The target was a regulator of ribonuclease activity B domain-containing protein from Xanthomonadaceae, possibly a single domain of it. Its binding site spanned one face of a helix, the neighbouring strands and nearby loops, mixing hydrophobic side chains with many acidic ones.

Target sequence: MNSLEDIRALFADLREQTDWNVDGPLTWGYYFTDTSRERLKPLADHLAANGYRFVELYATEDNKRYFLHMERIERLRPETLFNRNQQMEALAAEFGVETFDGIDVEGPPG

The binder was a nanobody of 114 residues, with three binding loops called CDR1, CDR2 and CDR3.

Starting sequence: QVQLVESGGGLVQVGGSLRLSCVVSGSLFNVLDVGWYRQAPGKRREMVADIWLGGSTNYAGSVKGRFTISRDNAKKTSYLQMNNVKPEDTGVYYCRLGSRFSYWGQGTQVTVSS

A model of the two together, with the target as the first chain:
């Protein structure tokens, strides 16, 4: 997955590029992929039971792969996001989900 | 500062090939997904392909089997290999870094001629 240095660069760029309070709550998104919708659903349920919000479970245009998009509004630091990404990779493996494919971020909830 | 610079556009004959590049300044390339979009005159910008850090790809149906997206994280570069091009592939091709919070390049023109 990405290095702590890359995640620190993300936070620095967010400070430069947005008017957000980057040290406060932001809407953090997490993406998982698999060829099986059925393998993704238990992971989604587990995350929902642990404080994450389900956003979408959608197919690629050819309907051969699926993306699970989960999110959580929270305050993260580069170090805690780094750890969170490692936990998400491990959680995907525990549920037999093929890939933890990355993150996104939106500004404070509004 | 994040900047995206597309290159490799130009004139290509129907059935030919062209390789586009998007060089990204800064370390955000190693954190975010990257995609290619295109816009023909009088049309909306449409997704062509994207590729995520874990390696998952998604292609528009109109280009599947003909185009291949790739990324080289060491060079902070995404490539779009365009094979067997058609007149409908003509347009300005834009690189996008990130999904919700995203950055865009200024585009590179691809023109397919008979």
């Amino acid at each position: 997955m990405n290095s702590l240095e890359d995640i620190r660069a993300l936070f620095a760029d967010l400070r430069e590029q947005t008017d957000w309070n980057v040290d406060g709550p932001l809407t953090w998104g997490y993406y998982f992929t698999d060829t099986s919708r059925e393998r993704l659903k238990p992971l989604a349920d587990h995350l929902a039971a642990n404080g994450y919000r389900f956003v979408e479970l959608y197919a690629t245009e050819d309907n051969k792969r699926y993306f699970l998009h989960m999110e959580r509004i929270e305050r993260l630091r580069p170090e805690t996001l780094f750890n969170r990404n490692q936990q998400m990779e491990a959680l995907a493996a525990e549920f037999g989900v093929e890939t933890f494919d990355g993150i996104d971020v939106e500004g404070p909830p509004g | 500062q994040v900047q995206l610079v597309e290159s490799g556009g130009g004139l290509v004959q129907v059935g030919g090939s062209l390789r586009l590049s998007c060089v990204v300044s800064g370390s955000l390339f190693n954190v975010l997904d990257v995609g290619w979009y295109r816009q023909a005159p009088g049309k909306r910008r449409e997704m062509v392909a994207d590729i995520w850090l874990g390696g998952s790809t998604n292609y528009a149906g109109s280009v599947k089997g003909r185009f291949t997206i790739s990324r080289d994280n060491a060079k902070k570069t995404s490539y779009l290999q365009m094979n067997n091009v058609k007149p409908e592939d003509t347009g300005v091709y834009y690189c996008r870094l990130g999904s919700r919070f995203s950055y865009w390049g200024q585009g590179t023109q691809v023109t397919v001629s008979s």

Residues are numbered sequentially along each chain, not by an antibody scheme. All structures and changes in binding described here were computed, not measured. Each variant made one swap in the current lead, the best design up to that point, and was compared with it.

## Variant 1: position 58

Swapping N to Y at position 58, in CDR2, made the modelled interface deteriorate sharply. The binder's asparagine had rested against target T60 and hydrogen-bonded to the backbone of target E61. Tyrosine gave no reliable binding pose, perhaps because its long ring could not reproduce that short-range bond.

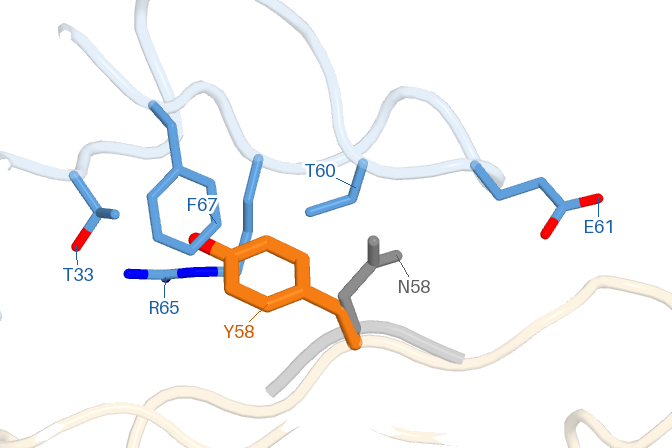
N to Y at position 58, laid onto the earlier pose near target T60 and E61, with the old side chain gray, the new one orange and target residues blue. The close-ups each come from a single predicted structure, whose polar contacts are dashed; the discussion ignores those that don't recur across predictions.

## Variant 2: position 31

In CDR1, V to Q at position 31 was predicted to be highly damaging. Valine had lain against D6 on the target's helix. Glutamine is longer and more polar, and may have suited that space poorly, though the complex was too uncertain to show how.

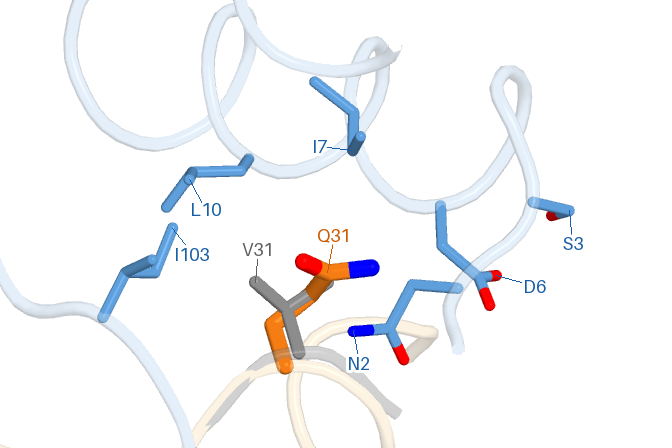
V to Q at position 31, with target D6, I7, L10 and I103.

## Variant 3: position 55

G to D at position 55, in CDR2, was far inferior by the score. The glycine backbone had hydrogen-bonded to target D101. The variant could not be placed with confidence. Aspartate brought both bulk and a negative charge close to an acidic residue, and either could have been responsible.

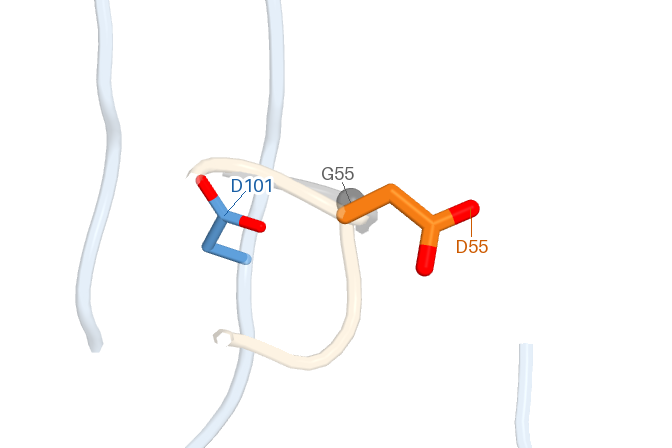
G to D at position 55, overlaid on the earlier pose beside target D101.

## Variant 4: position 99

The swap of S to G at position 99, in CDR3, was predicted to weaken binding greatly. Serine had formed a hydrogen bond with target D104, and without it no dependable pose emerged. Glycine offers no side chain for contact and may also have loosened the loop.

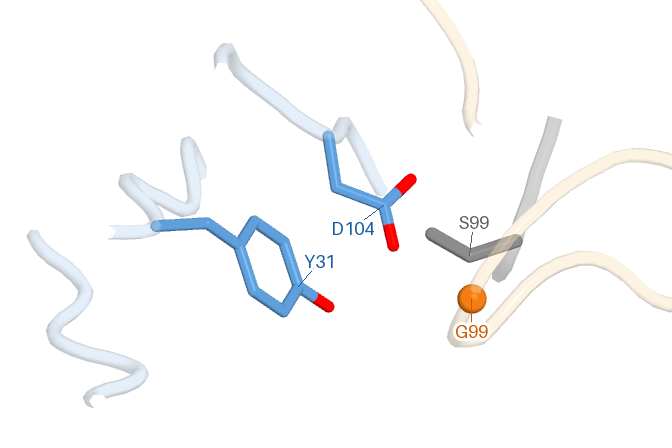
S to G at position 99, with target Y31 and D104.

## Variant 5: position 56

With S to G at position 56, in CDR2, the modelled interface deteriorated severely. This serine had hydrogen-bonded to target T33, R65 and D101, leaned on T33, and also reached D101 through its backbone. The glycine variant's placement was unresolved, plausibly because the hydroxyl linking those polar partners was gone.

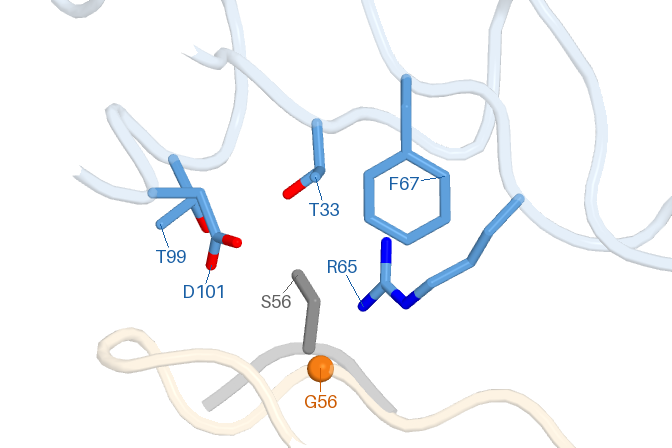
S to G at position 56, with target T33, R65 and D101.

## Variant 6: position 54

G to Y at position 54, in CDR2, was inferior by the score. Tyrosine kept glycine's backbone hydrogen bond to target D101, added one to the backbone of target M1, and lay against target M1, T99 and D101. However, binder G55 and S56 lost their backbone bonds to D101, and binder L53 lost contact with M1. The ring apparently gained its contacts at its neighbours' expense.

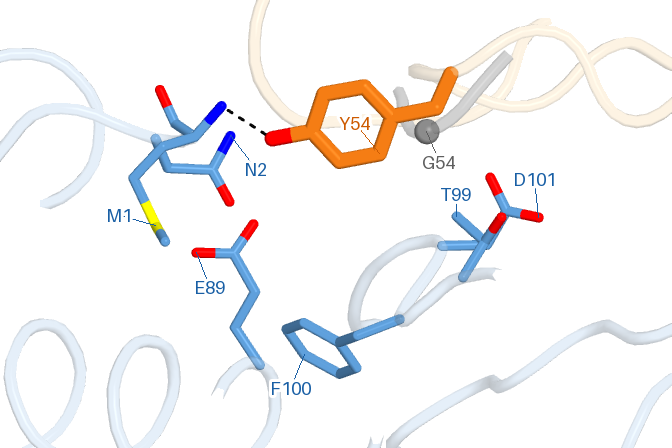
G to Y at position 54, with target M1, T99 and D101.

## Variant 7: position 27

A large loss in predicted binding followed S to D at position 27, in CDR1. Serine had sat against target D6. Repulsion between two aspartates is a reasonable explanation, but there was no trustworthy pose to confirm it.

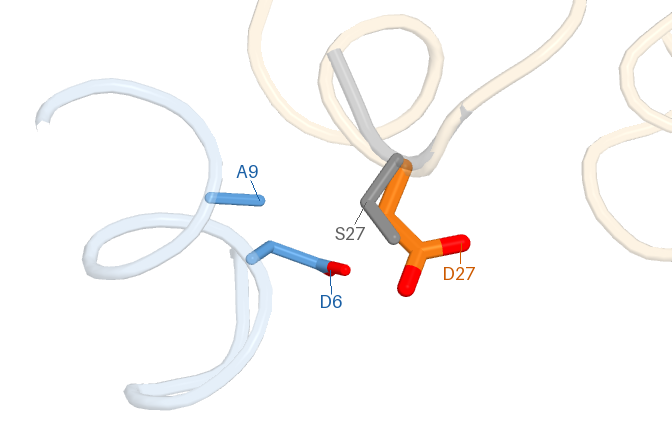
S to D at position 27, superimposed on the earlier pose near target D6 and A9.

## Variant 8: position 31

V to N at position 31 was predicted to be very damaging. Valine's contact with target D6 gave way to an uncertain complex. Asparagine is close to valine in size, so length alone seemed not to explain the glutamine result. Both amides removed a branched, nonpolar surface from CDR1.

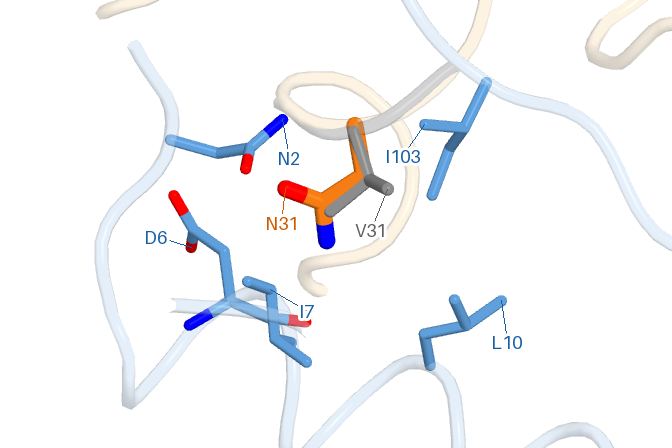
V to N at position 31, laid onto the earlier pose near target D6, L10 and I103.

## Variant 9: position 55

The modelled interface deteriorated markedly with G to Q at position 55. Where glycine had bonded to target D101 through its backbone, glutamine yielded no credible arrangement. Since glutamine is neutral, charge could not be the whole problem here. This part of CDR2 may have needed glycine's small size or backbone freedom.

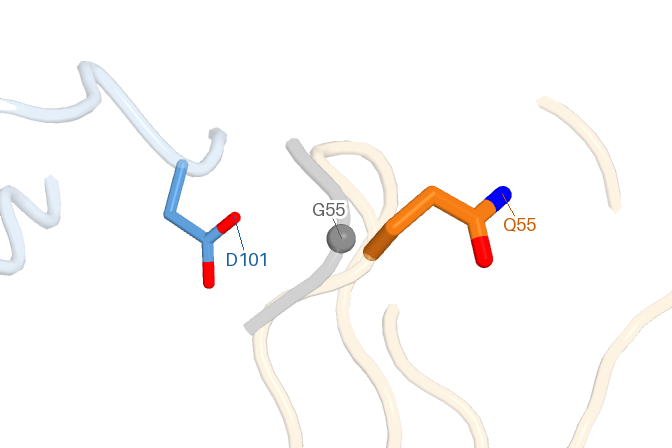
G to Q at position 55, beside target D101.

## Variant 10: position 56

S to Y at position 56 proved far inferior by the score, and the binder's orientation became uncertain. Tyrosine has a hydroxyl, as serine does, but carries it at the end of a large ring. It probably could not occupy serine's place among target T33, R65 and D101.

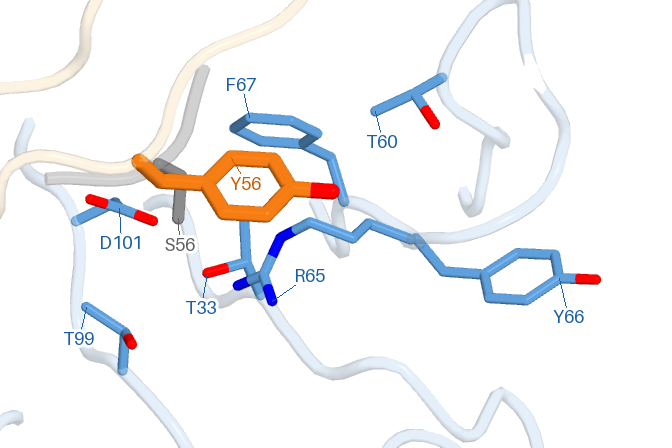
S to Y at position 56, overlaid on the earlier pose near target T33, R65, F67 and D101.

## Variant 11: position 56

Changing S to R at position 56 was predicted to weaken binding drastically. In principle, arginine could have paired with serine's partner, target D101, but no convincing complex formed in the model. Its length, and the like charge of nearby target R65, may have outweighed that attraction.

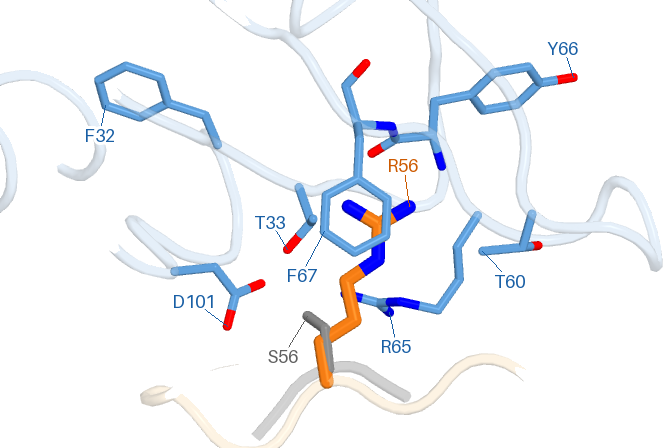
S to R at position 56, superimposed on the earlier pose near target T33, R65 and D101.

## Variant 12: position 55

G to H at position 55 was predicted to be severely damaging. The pose that held glycine's backbone against target D101 was not reliably recovered. Acidic, neutral and aromatic replacements had now fared alike, suggesting that the difficulty lay in having a side chain here at all.

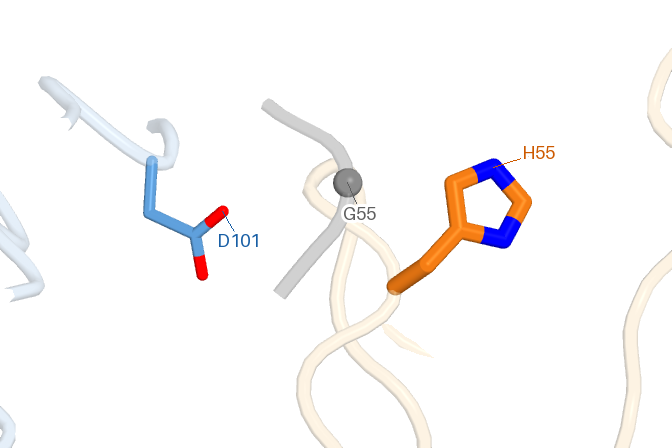
G to H at position 55, beside target D101.

## Variant 13: position 31

For V to P at position 31, the modelled interface deteriorated greatly. No firm placement replaced valine's contact with target D6. Proline is largely nonpolar, but it restricts the backbone and cannot donate a backbone hydrogen bond. Together with the amide swaps, this suggested that CDR1 depended on valine's particular shape.

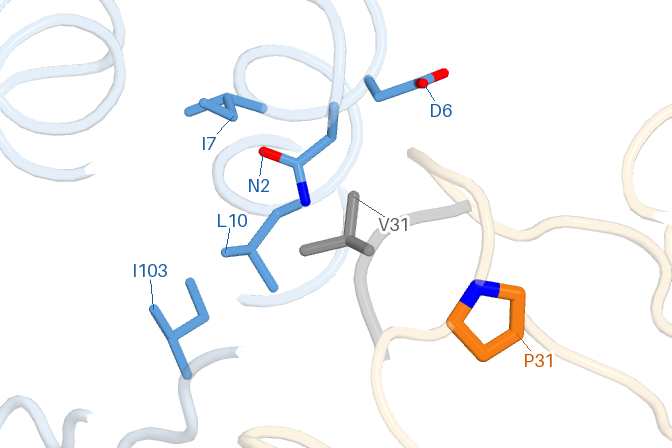
V to P at position 31, laid onto the earlier pose near target D6, L10 and I103.

## Variant 14: position 99

S to R at position 99 was predicted to strengthen binding, and this variant became the current lead. Serine's hydrogen bond to target D104 gave way to arginine lying against target Y31. Elsewhere, binder L53 lost contact with target M1, and binder Y103 with target Q17.

Arginine's long chain and flat, charged tip suit an aromatic ring, which may explain the gain. It formed no salt bridge in the model, despite the acidic surroundings. Glycine and arginine both gave up serine's hydroxyl, so that group was evidently dispensable when another contact took its place.

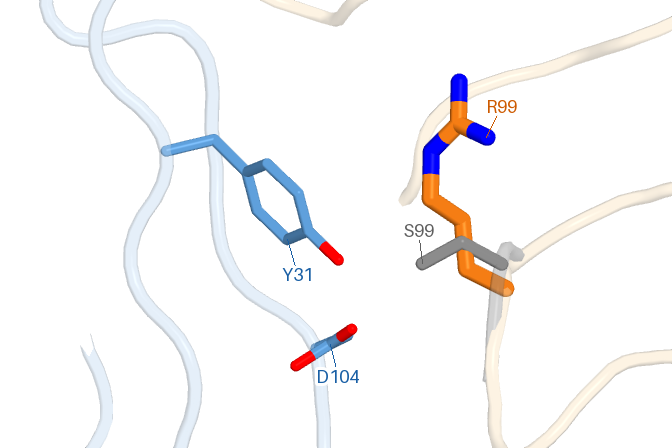
S to R at position 99, with target Y31 and D104.

## Variant 15: position 52

Made on the lead carrying R99, W to F at position 52, in CDR2, was inferior by the score. Tryptophan had touched target Y31, F67 and D101, whereas phenylalanine reached only F67 and D101. Binder G54 gained a backbone-to-backbone hydrogen bond with D101, but this apparently did not compensate for the smaller ring's lost contact.

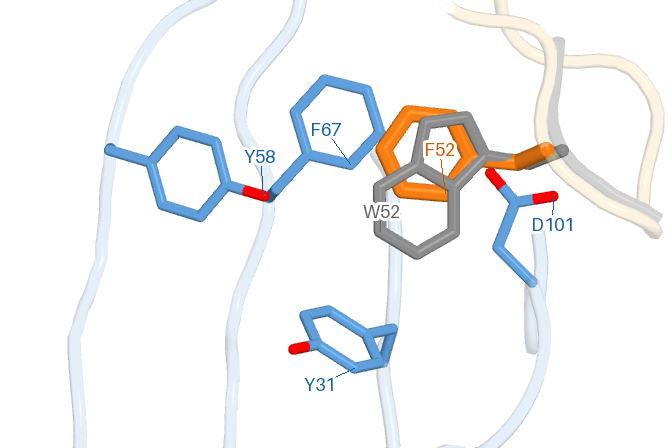
W to F at position 52, with target Y31, F67 and D101.

## Variant 16: position 53

The modelled interface deteriorated with L to H at position 53, in CDR2. Leucine's backbone had hydrogen-bonded to that of target D101. Histidine instead touched target M1 and bonded to target N2, while binder G54 took up a backbone-to-backbone bond with D101. Binder Y103 also lost a hydrogen bond to target D13. Contacts at the target's chain end, which may be mobile, seemed a poor exchange.

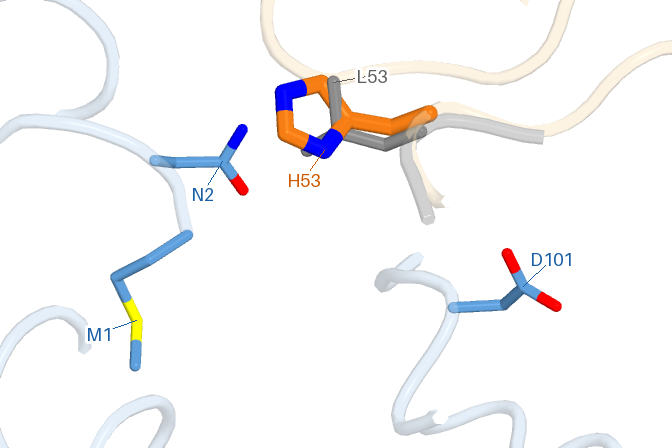
L to H at position 53, with target M1, N2 and D101.

## Variant 17: position 32

L to F at position 32, in CDR1, was predicted to be advantageous, and it joined R99 in the current lead. Leucine had only grazed target I103. Phenylalanine settled against L10 on the target's helix, and binder L28 gained contact with target A9. The larger ring probably reached hydrophobic surface that leucine had left unused.

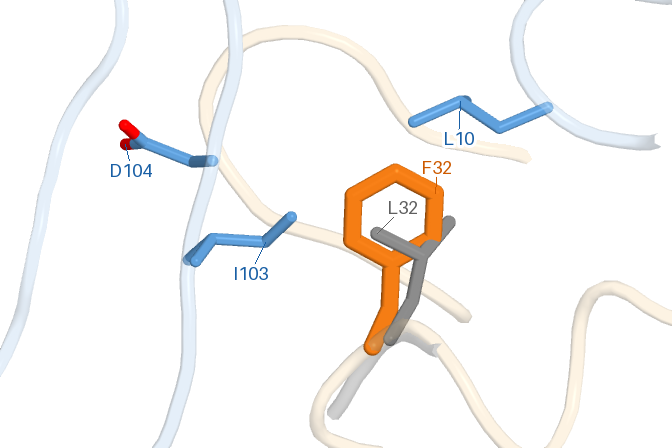
L to F at position 32, with target L10, I103 and D104.

## Variant 18: position 52

With F32 and R99 in place, W to F at position 52 was predicted to weaken binding. As before, the ring kept target F67 and D101 but lost target Y31. Binder R100 gained contact with target H69, while binder L53 lost its backbone bond to D101. The loss of Y31 was common to both backgrounds, making it the likeliest cause.

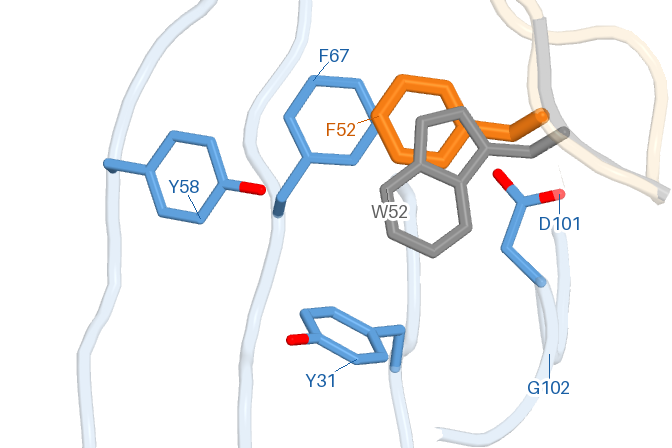
W to F at position 52, with target Y31, F67 and D101.

## Variant 19: position 56

S to M at position 56 was far inferior by the score. In the current lead, serine touched target T33 and F67 and hydrogen-bonded to target D101. Methionine lay against target T33 and R65 without that bond, and binder L53 and G54 also lost their backbone bonds to D101. As with the other swaps here, removing the short hydroxyl side chain seemed to unsettle CDR2.

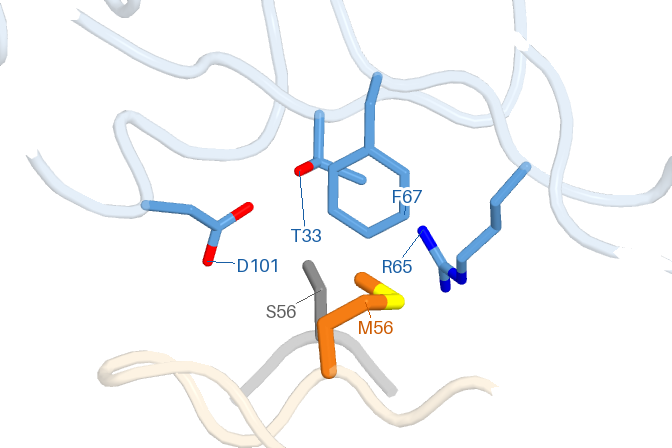
S to M at position 56, with target T33, R65, F67 and D101.

## The design as a whole

The best design was variant 17, which carried S to R at position 99 and L to F at position 32. It was far superior to the start by the score, and its interface was predicted with confidence.

Final sequence: QVQLVESGGGLVQVGGSLRLSCVVSGSLFNVFDVGWYRQAPGKRREMVADIWLGGSTNYAGSVKGRFTISRDNAKKTSYLQMNNVKPEDTGVYYCRLGRRFSYWGQGTQVTVSS

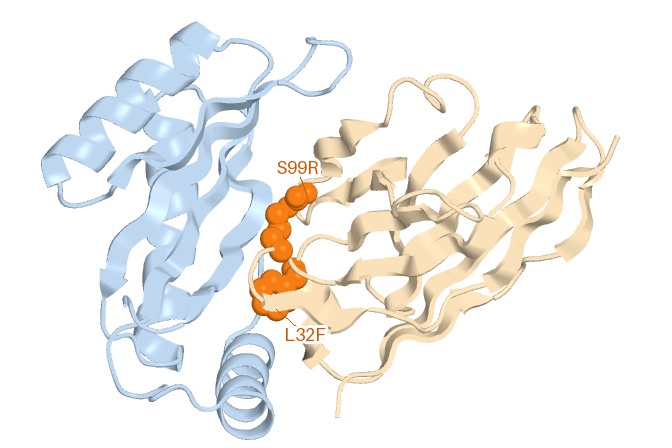
The whole final complex, with the target pale blue, the binder pale orange and the side chains that differ from the start as orange spheres.

The predictions favored a compact CDR2 around target D101, held by the backbones of binder L53, G54 and G55 and by the small polar S56. Beside it, binder N58 suited the target's T60 and E61 loop. Target Y31 was best served by side chains with enough reach, tryptophan at binder position 52 and arginine at 99. Along the target's helix, the models preferred valine at binder position 31 against D6, and phenylalanine at 32 against L10.

Other contacts were never tested by a swap. Binder R100 formed salt bridges with target E71, D104 and E106, binder F101 lay against target L14, T18, W20 and V105, and binder L28 and Y103 both met target D13.

The predictions argued against adding side chains at binder positions 54 and 55, replacing S56 or V31, shrinking W52, or placing an acid at 27. They also disfavored histidine at 53, tyrosine at 58 and glycine at 99. Overall, they favored extra contact with the target's L10 and Y31 that left the hydrogen bonds around its D101 in place.